The target was the Mss4-like protein from Debaryomycetaceae.

Target sequence: MTIASIDNIDLSSQFIDNHKSIVLRCPFQNCRTRIIPYSNKLQFVEIKNAPNCVEISRYSSESDSTPATPQLPANSKEFYQVNDVWDFDNIGVSRPSKELLQREPIVAANDEHIEIERLLICSECEKGPLGFAGILKGAEKEHTNLQYFLGRDSVLYDY

Starting minibinder sequence: GIVKEKEFSYLKRYDLNGDPDNVVKLLVVVKYSYMEEDGEVDVDIDEIVILFKDMKTGEEGFITDELFERYGISYDDIIADTYERISRRLQ

Backbone model:
Amino acid sequence: MTIASIDNIDLSSQFIDNHKSIVLRCPFQNCRTRIIPYSNKLQFVEIKNAPNCVEISRYSSESDSTPATPQLPANSKEFYQVNDVWDFDNIGVSRPSKELLQREPIVAANDEHIEIERLLICSECEKGPLGFAGILKGAEKEHTNLQYFLGRDSVLYDY
Amino acid sequence: GIVKEKEFSYLKRYDLNGDPDNVVKLLVVVKYSYMEEDGEVDVDIDEIVILFKDMKTGEEGFITDELFERYGISYDDIIADTYERISRRLQ
């Protein structure tokens, strides 16, 4: 059982070439709960001006001994877009905040403009942020319209 | 004091009878209010909506008393867990 940060795993090689089942896990010490299984459903996107999220690779090696904390500057750039909340094994979603609602919409996959509303946290230890969630500009502000963006460097990779 | 209104949601995975191939997921959506007065915090869950998806059959929707019984999941445990989660958020 190998747990690594994004900088210490070749995802393509492990998932495609080696046929590994890869699970993304909470990065925090004494937690490590399952967040989501890696799959082709996790659409990689680059997001400019994303909310601050935990960045593991900046402060840790392959070891899981050092919990990560949110860092400045404010742009964690690499995310997995998750369109189906049921793909998560465990995830917590924060309340809307004035600071998030005042941000300019981000541009996600397929030039979709997303109004950020909430942060993602680990549902087990309640630490984060691990990512963010928002609603397509112009769509109804309903829970079922949330789209989820999980930080690529905000989770550990168990393979 | 002033009543404050908050909301959050969380998703939980249940391996039924400990079987990782027999999974139900619950999405718990919570609206609550609280008031702090004289060092005391008074919490009220104003609305709780529980959605489910049976990952084996694909069945999903609002969870019912029948489904709680079928899956062996305790509604009272979810309510207690939700109050604990609220308590942690107010710390």
């Amino acid at each position: 059982m190998t747990i690594a940060s994004i900088d210490n795993i070749d995802l393509s090689s492990q998932f495609i070439d080696n046929h590994k089942s890869i699970v993304l896990r909470c990065p925090f010490q004494n937690c490590r709960t399952r967040i989501i299984p890696y799959s082709n459903k996790l659409q990689f996107v680059e997001i400019k001006n994303a909310p601050n999220c935990v960045e593991i690779s900046r402060y840790s090696s392959e070891s899981d001994s050092t919990p990560a904390t949110p860092q400045l500057p404010a742009n964690s750039k690499e995310f997995y877009q998750v369109n189906d909340v049921w793909d998560f094994d465990n995830i917590g979603v924060s309340r809307p905040s004035k600071e998030l609602l005042q941000r300019e919409p981000i541009v996600a996959a397929n030039d979709e403009h997303i109004e950020i509303e909430r942060l993602l946290i680990c549902s087990e230890c309640e630490k984060g942020p691990l990512g963010f969630a928002g609603i397509l500009k112009g769509a109804e502000k309903e829970h079922t319209n949330l789209q989820y963006f999980l930080g690529r460097d905000s989770v550990l990779y168990d393979y | 004091g002033i009543v404050k209104e908050k909301e959050f949601s969380y998703l939980k995975r249940y391996d039924l009878n400990g079987d990782p191939d027999n999974v139900v997921k619950l999405l718990v959506v919570v609206k609550y209010s609280y008031m702090e007065e004289d060092g005391e915090v008074d919490v009220d869950i104003d609305e709780i909506v529980i959605l489910f998806k049976d990952m084996k059959t694909g069945e999903e929707g609002f969870i019912t008393d029948e489904l709680f019984e079928r899956y062996g999941i305790s509604y009272d445990d979810i309510i207690a867990d939700t109050y604990e989660r609220i308590s942690r958020r107010l710390q």

All structures and binding outcomes described here were computed, and none was measured in an experiment.

The first design combined E7K, F8L, K25A and L26F, after which the binder was predicted to hold the target far more loosely than the starting sequence, the initial incumbent. Binder Glu7 had formed a salt bridge with target Arg118, while binder Lys25 had paired with target Asp89 and hydrogen-bonded to the nearby backbone. Reversing one charge and deleting the other may have been costly, but no reliable complex emerged to show which replacement mattered.

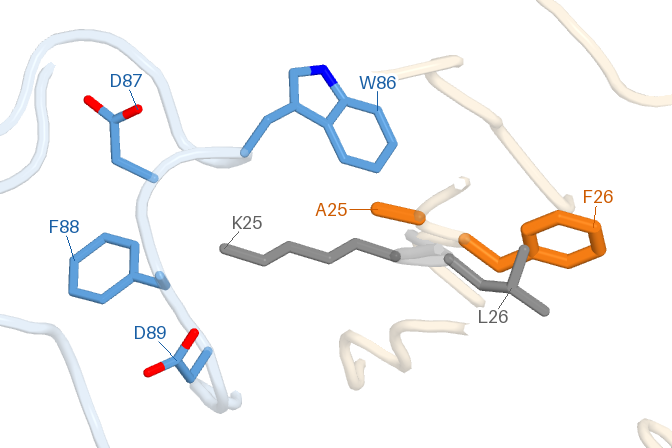
K25A and L26F near target Trp86, Asp87, Phe88 and Asp89, with old side chains gray, new ones orange and target residues blue. Each close-up shows one of several predicted models, with close polar atoms joined by dashes; only those that persist from model to model count as bonds in the text.

After S9G, R13K, K25Y and L26A, predicted binding was far weaker. Binder Ser9 and Arg13 had made backbone hydrogen bonds with target Val93 and Asp89, respectively. A flexible glycine could have loosened that strand pairing, and tyrosine lacked the charge of Lys25. The binder's placement was too uncertain to check either idea.

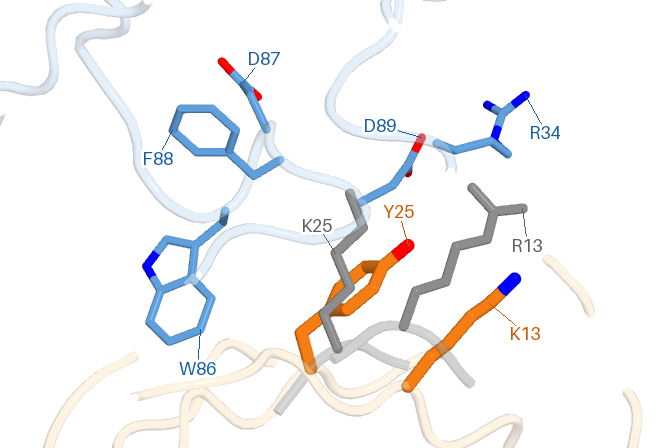
K25Y and R13K with target Arg34 and Trp86 through Asp89.

Introducing L11S alone lowered the predicted affinity. Leu11, on the binder's first strand, had nestled against target Val85, Trp86, Phe88 and Asp89. Serine kept the backbone pairing with target Ile91 and added a hydrogen bond to that residue's backbone, but gave up the packing. A polar bond apparently could not compensate for leaving this largely hydrophobic patch uncovered.

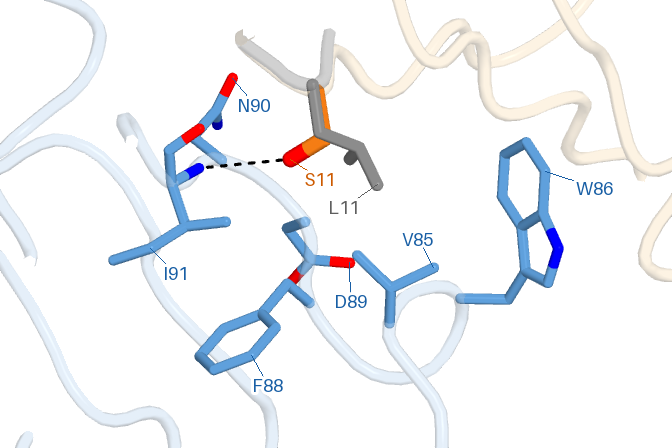
L11S beside target Val85, Trp86, Phe88, Asp89 and Ile91.

With K25L, the modelled binder held on far more loosely than the incumbent. From the second strand, Lys25 had lain against target Trp86, hydrogen-bonded to the backbone of Trp86 and Phe88, and formed a salt bridge with Asp89. Leucine retained only the Trp86 packing, and binder Arg13 also lost its backbone bond to target Asp89. This single replacement suggested that lysine's charged tip was doing work that a hydrocarbon chain could not.

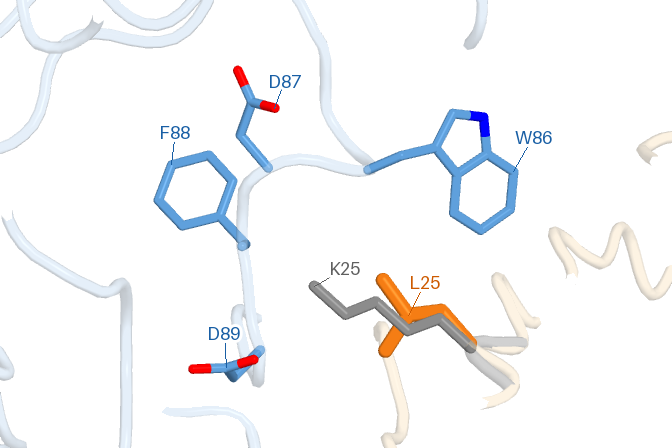
K25L beside target Trp86, Asp87, Phe88 and Asp89.

Binding after F8I, L11F, R13T and R88A was computed to be far weaker. The binder's Arg13 and Arg88 had formed salt bridges with target Asp89 and Glu126, which threonine and alanine could not supply, and phenylalanine may have crowded the space that Leu11 had filled. Without a trustworthy bound structure, these possible causes could not be separated.

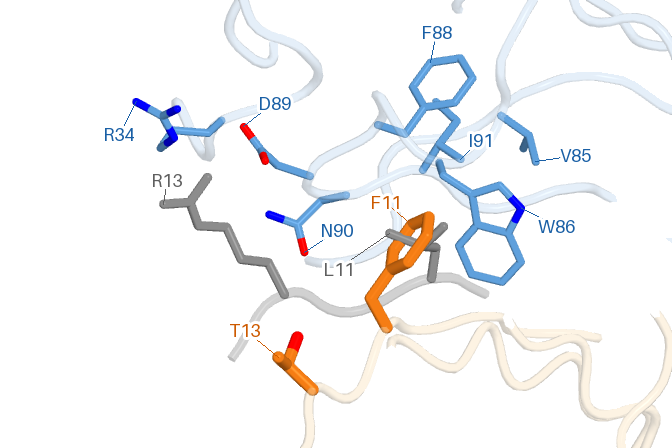
L11F and R13T with target Arg34, Trp86, Phe88, Asp89 and Ile91.

Introducing L27Q and R85K raised the predicted affinity, and this design became the incumbent. On the binder's second helix, Lys85 preserved arginine's hydrogen bond to the backbone of target Ser123 and added packing and a salt bridge with Glu126. Binder Gln27 rested against target Trp86, as leucine had. Elsewhere, binder Lys25 gained a bond to the backbone of target Asp87, while binder Glu60 lost its hydrogen bond to Trp86. Closer engagement of the acidic loop residue Glu126 was a plausible benefit, although the replacements arrived together.

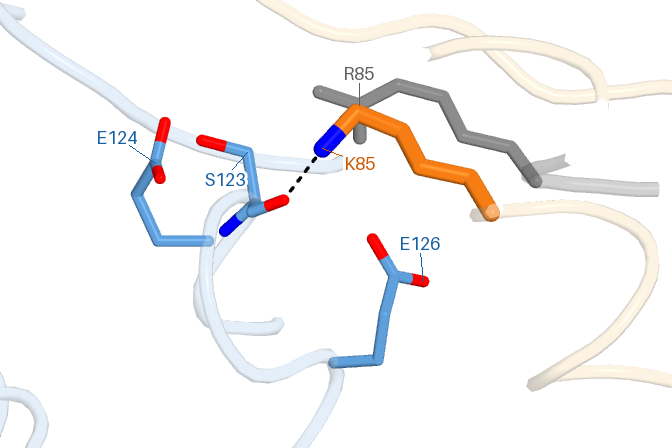
R85K beside target Ser123, Glu124 and Glu126.

After E5R, S9T, K53R and M55H were added, the binder was expected to grip the target more loosely than the new incumbent. Binder Arg53 gained a salt bridge with target Asp84, and binder His55 settled against target Trp86. On the first strand, Thr9 kept the backbone pairing with target Val93, and Arg5 found no lasting partner. Binder Glu7 lost its salt bridge with target Arg118, but given the gains, the contacts did not clearly explain the decline.

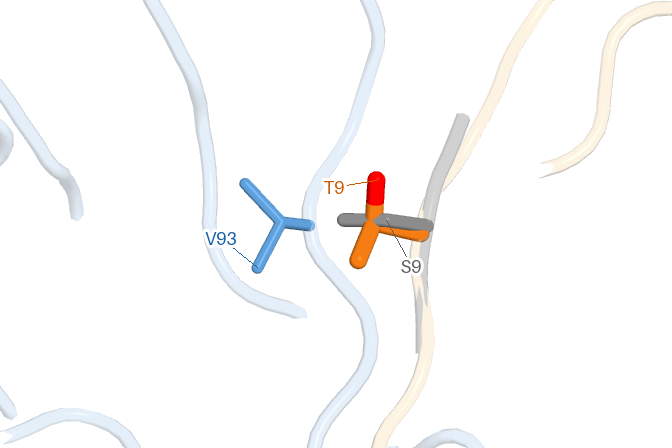
S9T beside target Val93.

After V29F, modelled binding was stronger, and the replacement was carried forward with L27Q and R85K. Val29, on the binder's second strand, had made no persistent contact with the target, whereas phenylalanine reached target His143. The larger aromatic side chain probably helped by spanning a gap and extending the packed surface.

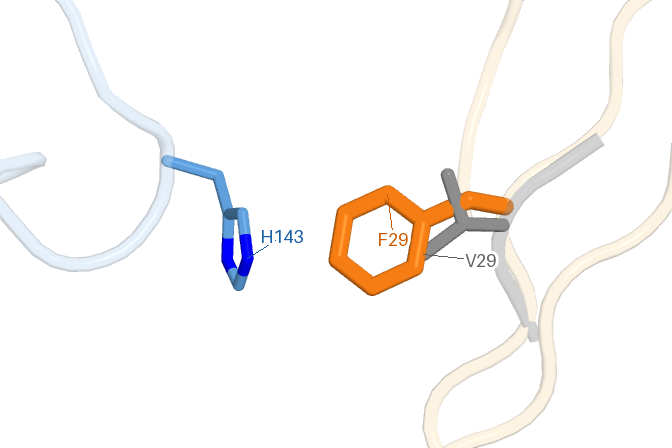
V29F beside target His143.

Introducing K12V and F52Y left the predicted affinity about the same, so the incumbent stayed. With either side chain, binder position 12 only grazed target Asp89 and Asn90, and position 52 only grazed target Trp86. Side chains alternate between the faces of a strand, so these neighbours of contacting residues may have pointed mostly away from the target.

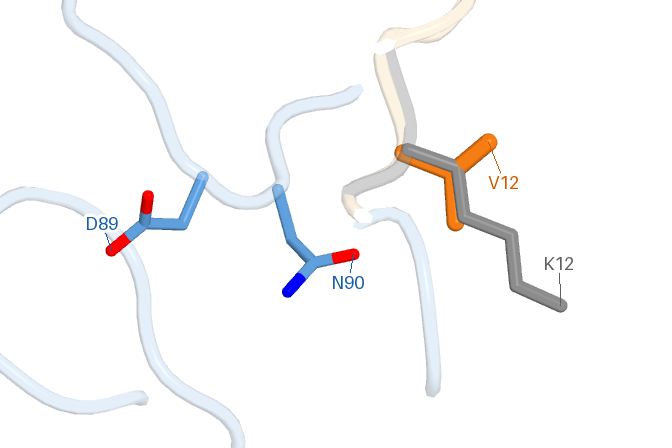
K12V near target Asp89 and Asn90.

With K6E, K25Y, Q27L and K31I, the binder was predicted to hold on far more loosely than the incumbent. Binder Glu6 turned a like-charge encounter with target Arg95 into a salt bridge, Leu27 touched target Val85 and Trp86, and position 31 stayed out of steady contact. Binder Tyr25 packed against target Trp86 and hydrogen-bonded to Asp89, but lacked lysine's salt bridge and backbone bonds. In light of K25L, that loss was the likeliest cause, and it could have masked a useful replacement elsewhere.

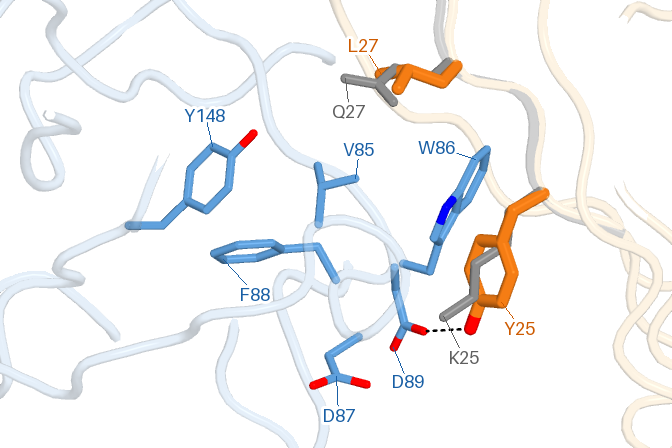
K25Y and Q27L with target Val85 through Asp89 and Tyr148.

Binding after Q27L alone was computed to be about the same, and the incumbent kept Gln27. Both side chains lay against target Trp86, so this position seemed to accept either a polar or a nonpolar end. The reversal also hinted that R85K had supplied the earlier joint gain, although the binder had since acquired Phe29.

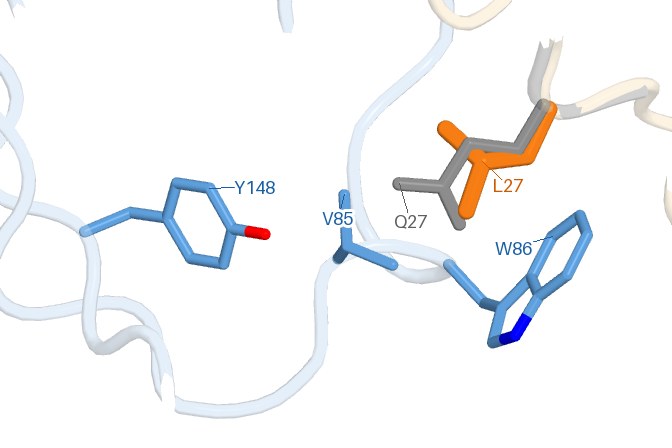
Q27L with target Val85, Trp86 and Tyr148.

Introducing E60M and R89Y kept the expected affinity near that of the incumbent, and neither was retained. Binder Met60 leaned on target Trp86, which glutamate had only brushed. Binder Tyr89 exchanged arginine's salt bridge with target Glu126 for packing against Ile121 and Glu126, while binder Arg88 took up a bridge to that glutamate. New hydrogen bonds also appeared along the binder's first strand. Gains and losses may have cancelled.

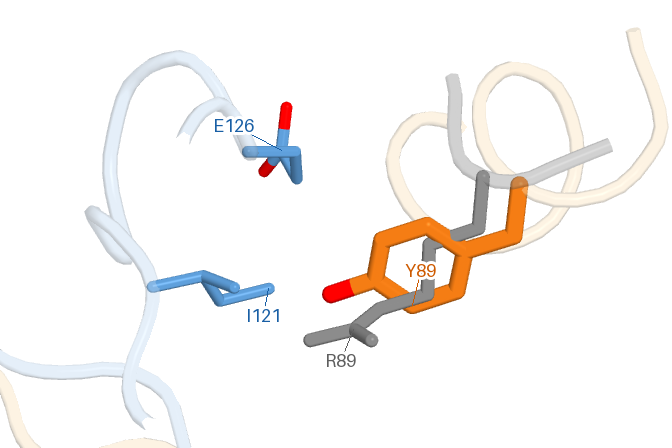
R89Y beside target Ile121 and Glu126.

After K6D, L11V, L26F and R88M, the modelled binder held the target more tightly than the incumbent, and all four replacements were carried forward. Binder Asp6 formed a salt bridge with target Arg95, where lysine had presented a like charge. Binder Val11 kept its backbone bond and packed against target Phe88 and Ile91, preserving the hydrophobic character that serine had lacked. Binder Met88 traded a hydrogen bond to the backbone of target Glu124 for packing that took in Cys125 as well as Glu126, while position 26 remained peripheral. Binder Glu7 and Lys85 lost their salt bridges. Relief of repulsion and rearranged packing could both have helped, but no replacement was isolated.

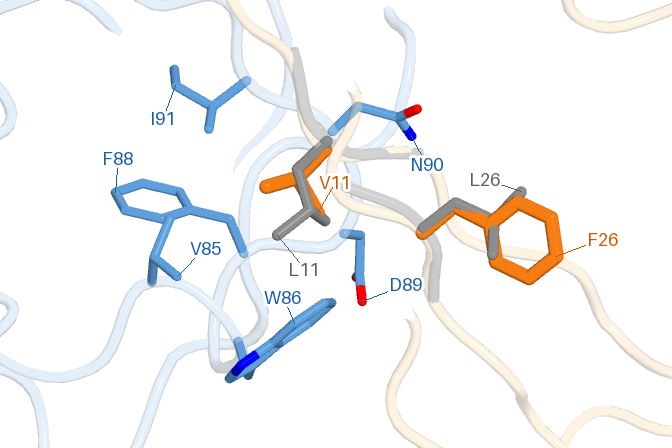
L11V and L26F with target Val85, Trp86, Phe88, Asp89 and Ile91.

After F8M, K12L, K25F and L51S, predicted binding was far weaker. Binder Phe25 still lay against target Trp86, but could neither pair with Asp89 nor hydrogen-bond to the backbone of Trp86, Asp87 and Phe88. Binder Ser51 also gave up leucine's packing against Trp86, while positions 8 and 12 only skimmed the target. The loss of Lys25 again seemed the main problem, perhaps compounded by the thinner cover over the tryptophan.

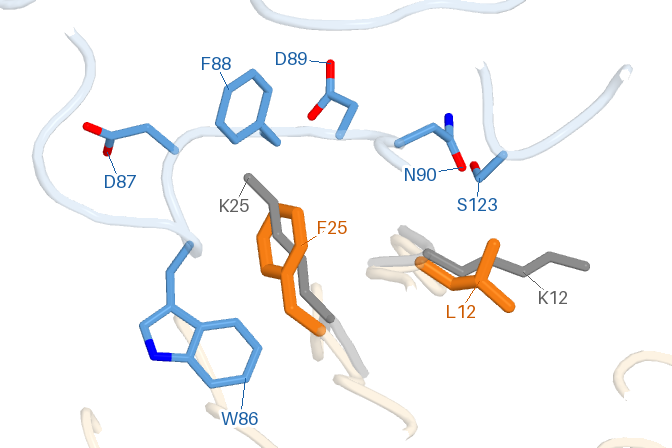
K25F and K12L with target Trp86 through Asn90 and Ser123.

Introducing E60I left the computed affinity about where it was, and the incumbent stood. On the binder's fourth strand, isoleucine packed against target Trp86, which glutamate had scarcely reached. As in the design containing Met60, extra hydrophobic contact here brought no evident benefit, possibly because other binder residues already surrounded the ring.

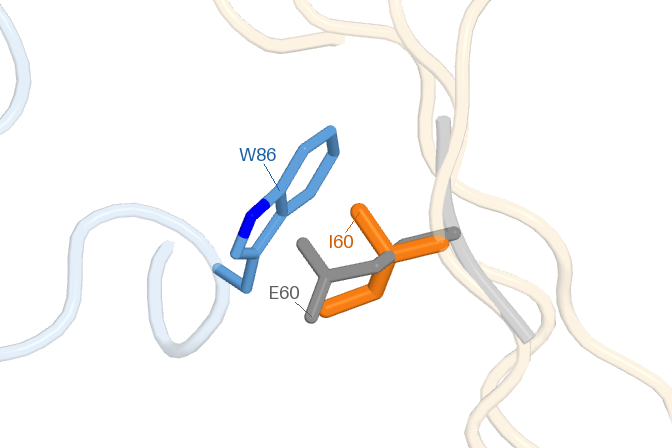
E60I beside target Trp86.

The best design overall carried K6D, L11V, L26F, L27Q, V29F, R85K and R88M. It was predicted to bind far more strongly than the starting sequence, through a confidently modelled interface.

Final sequence: GIVKEDEFSYVKRYDLNGDPDNVVKFQVFVKYSYMEEDGEVDVDIDEIVILFKDMKTGEEGFITDELFERYGISYDDIIADTYEKISMRLQ

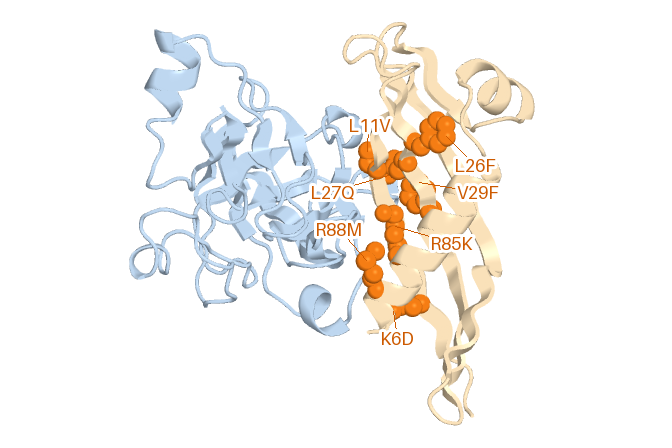
The whole final complex, with the target pale blue, the binder pale orange and side chains that differ from the start as orange spheres.

Taken together, the predictions favored a binder whose first strand paired, through positions 9, 11 and 13, with the backbone of target Val93, Ile91 and Asp89. The clearest side-chain preference was for lysine at binder position 25, which combined packing against target Trp86, hydrogen bonds to the adjacent backbone and a salt bridge with Asp89, also the partner of binder Arg13. Position 11 suited an aliphatic residue such as leucine or valine, and phenylalanine at 29 extended the interface to target His143. Binder Leu51, Lys53 and either glutamine or leucine at 27 enclosed target Trp86.

With less certainty, because the replacements came in groups, the predictions favored an acidic residue at binder position 6 facing target Arg95, and Lys85 and Met88, alongside Arg89, against the target loop from Ser123 to Glu126. They argued against an uncharged residue at binder position 25 or a small polar one at 11, and offered no clear reward for extra hydrophobic contact at 60.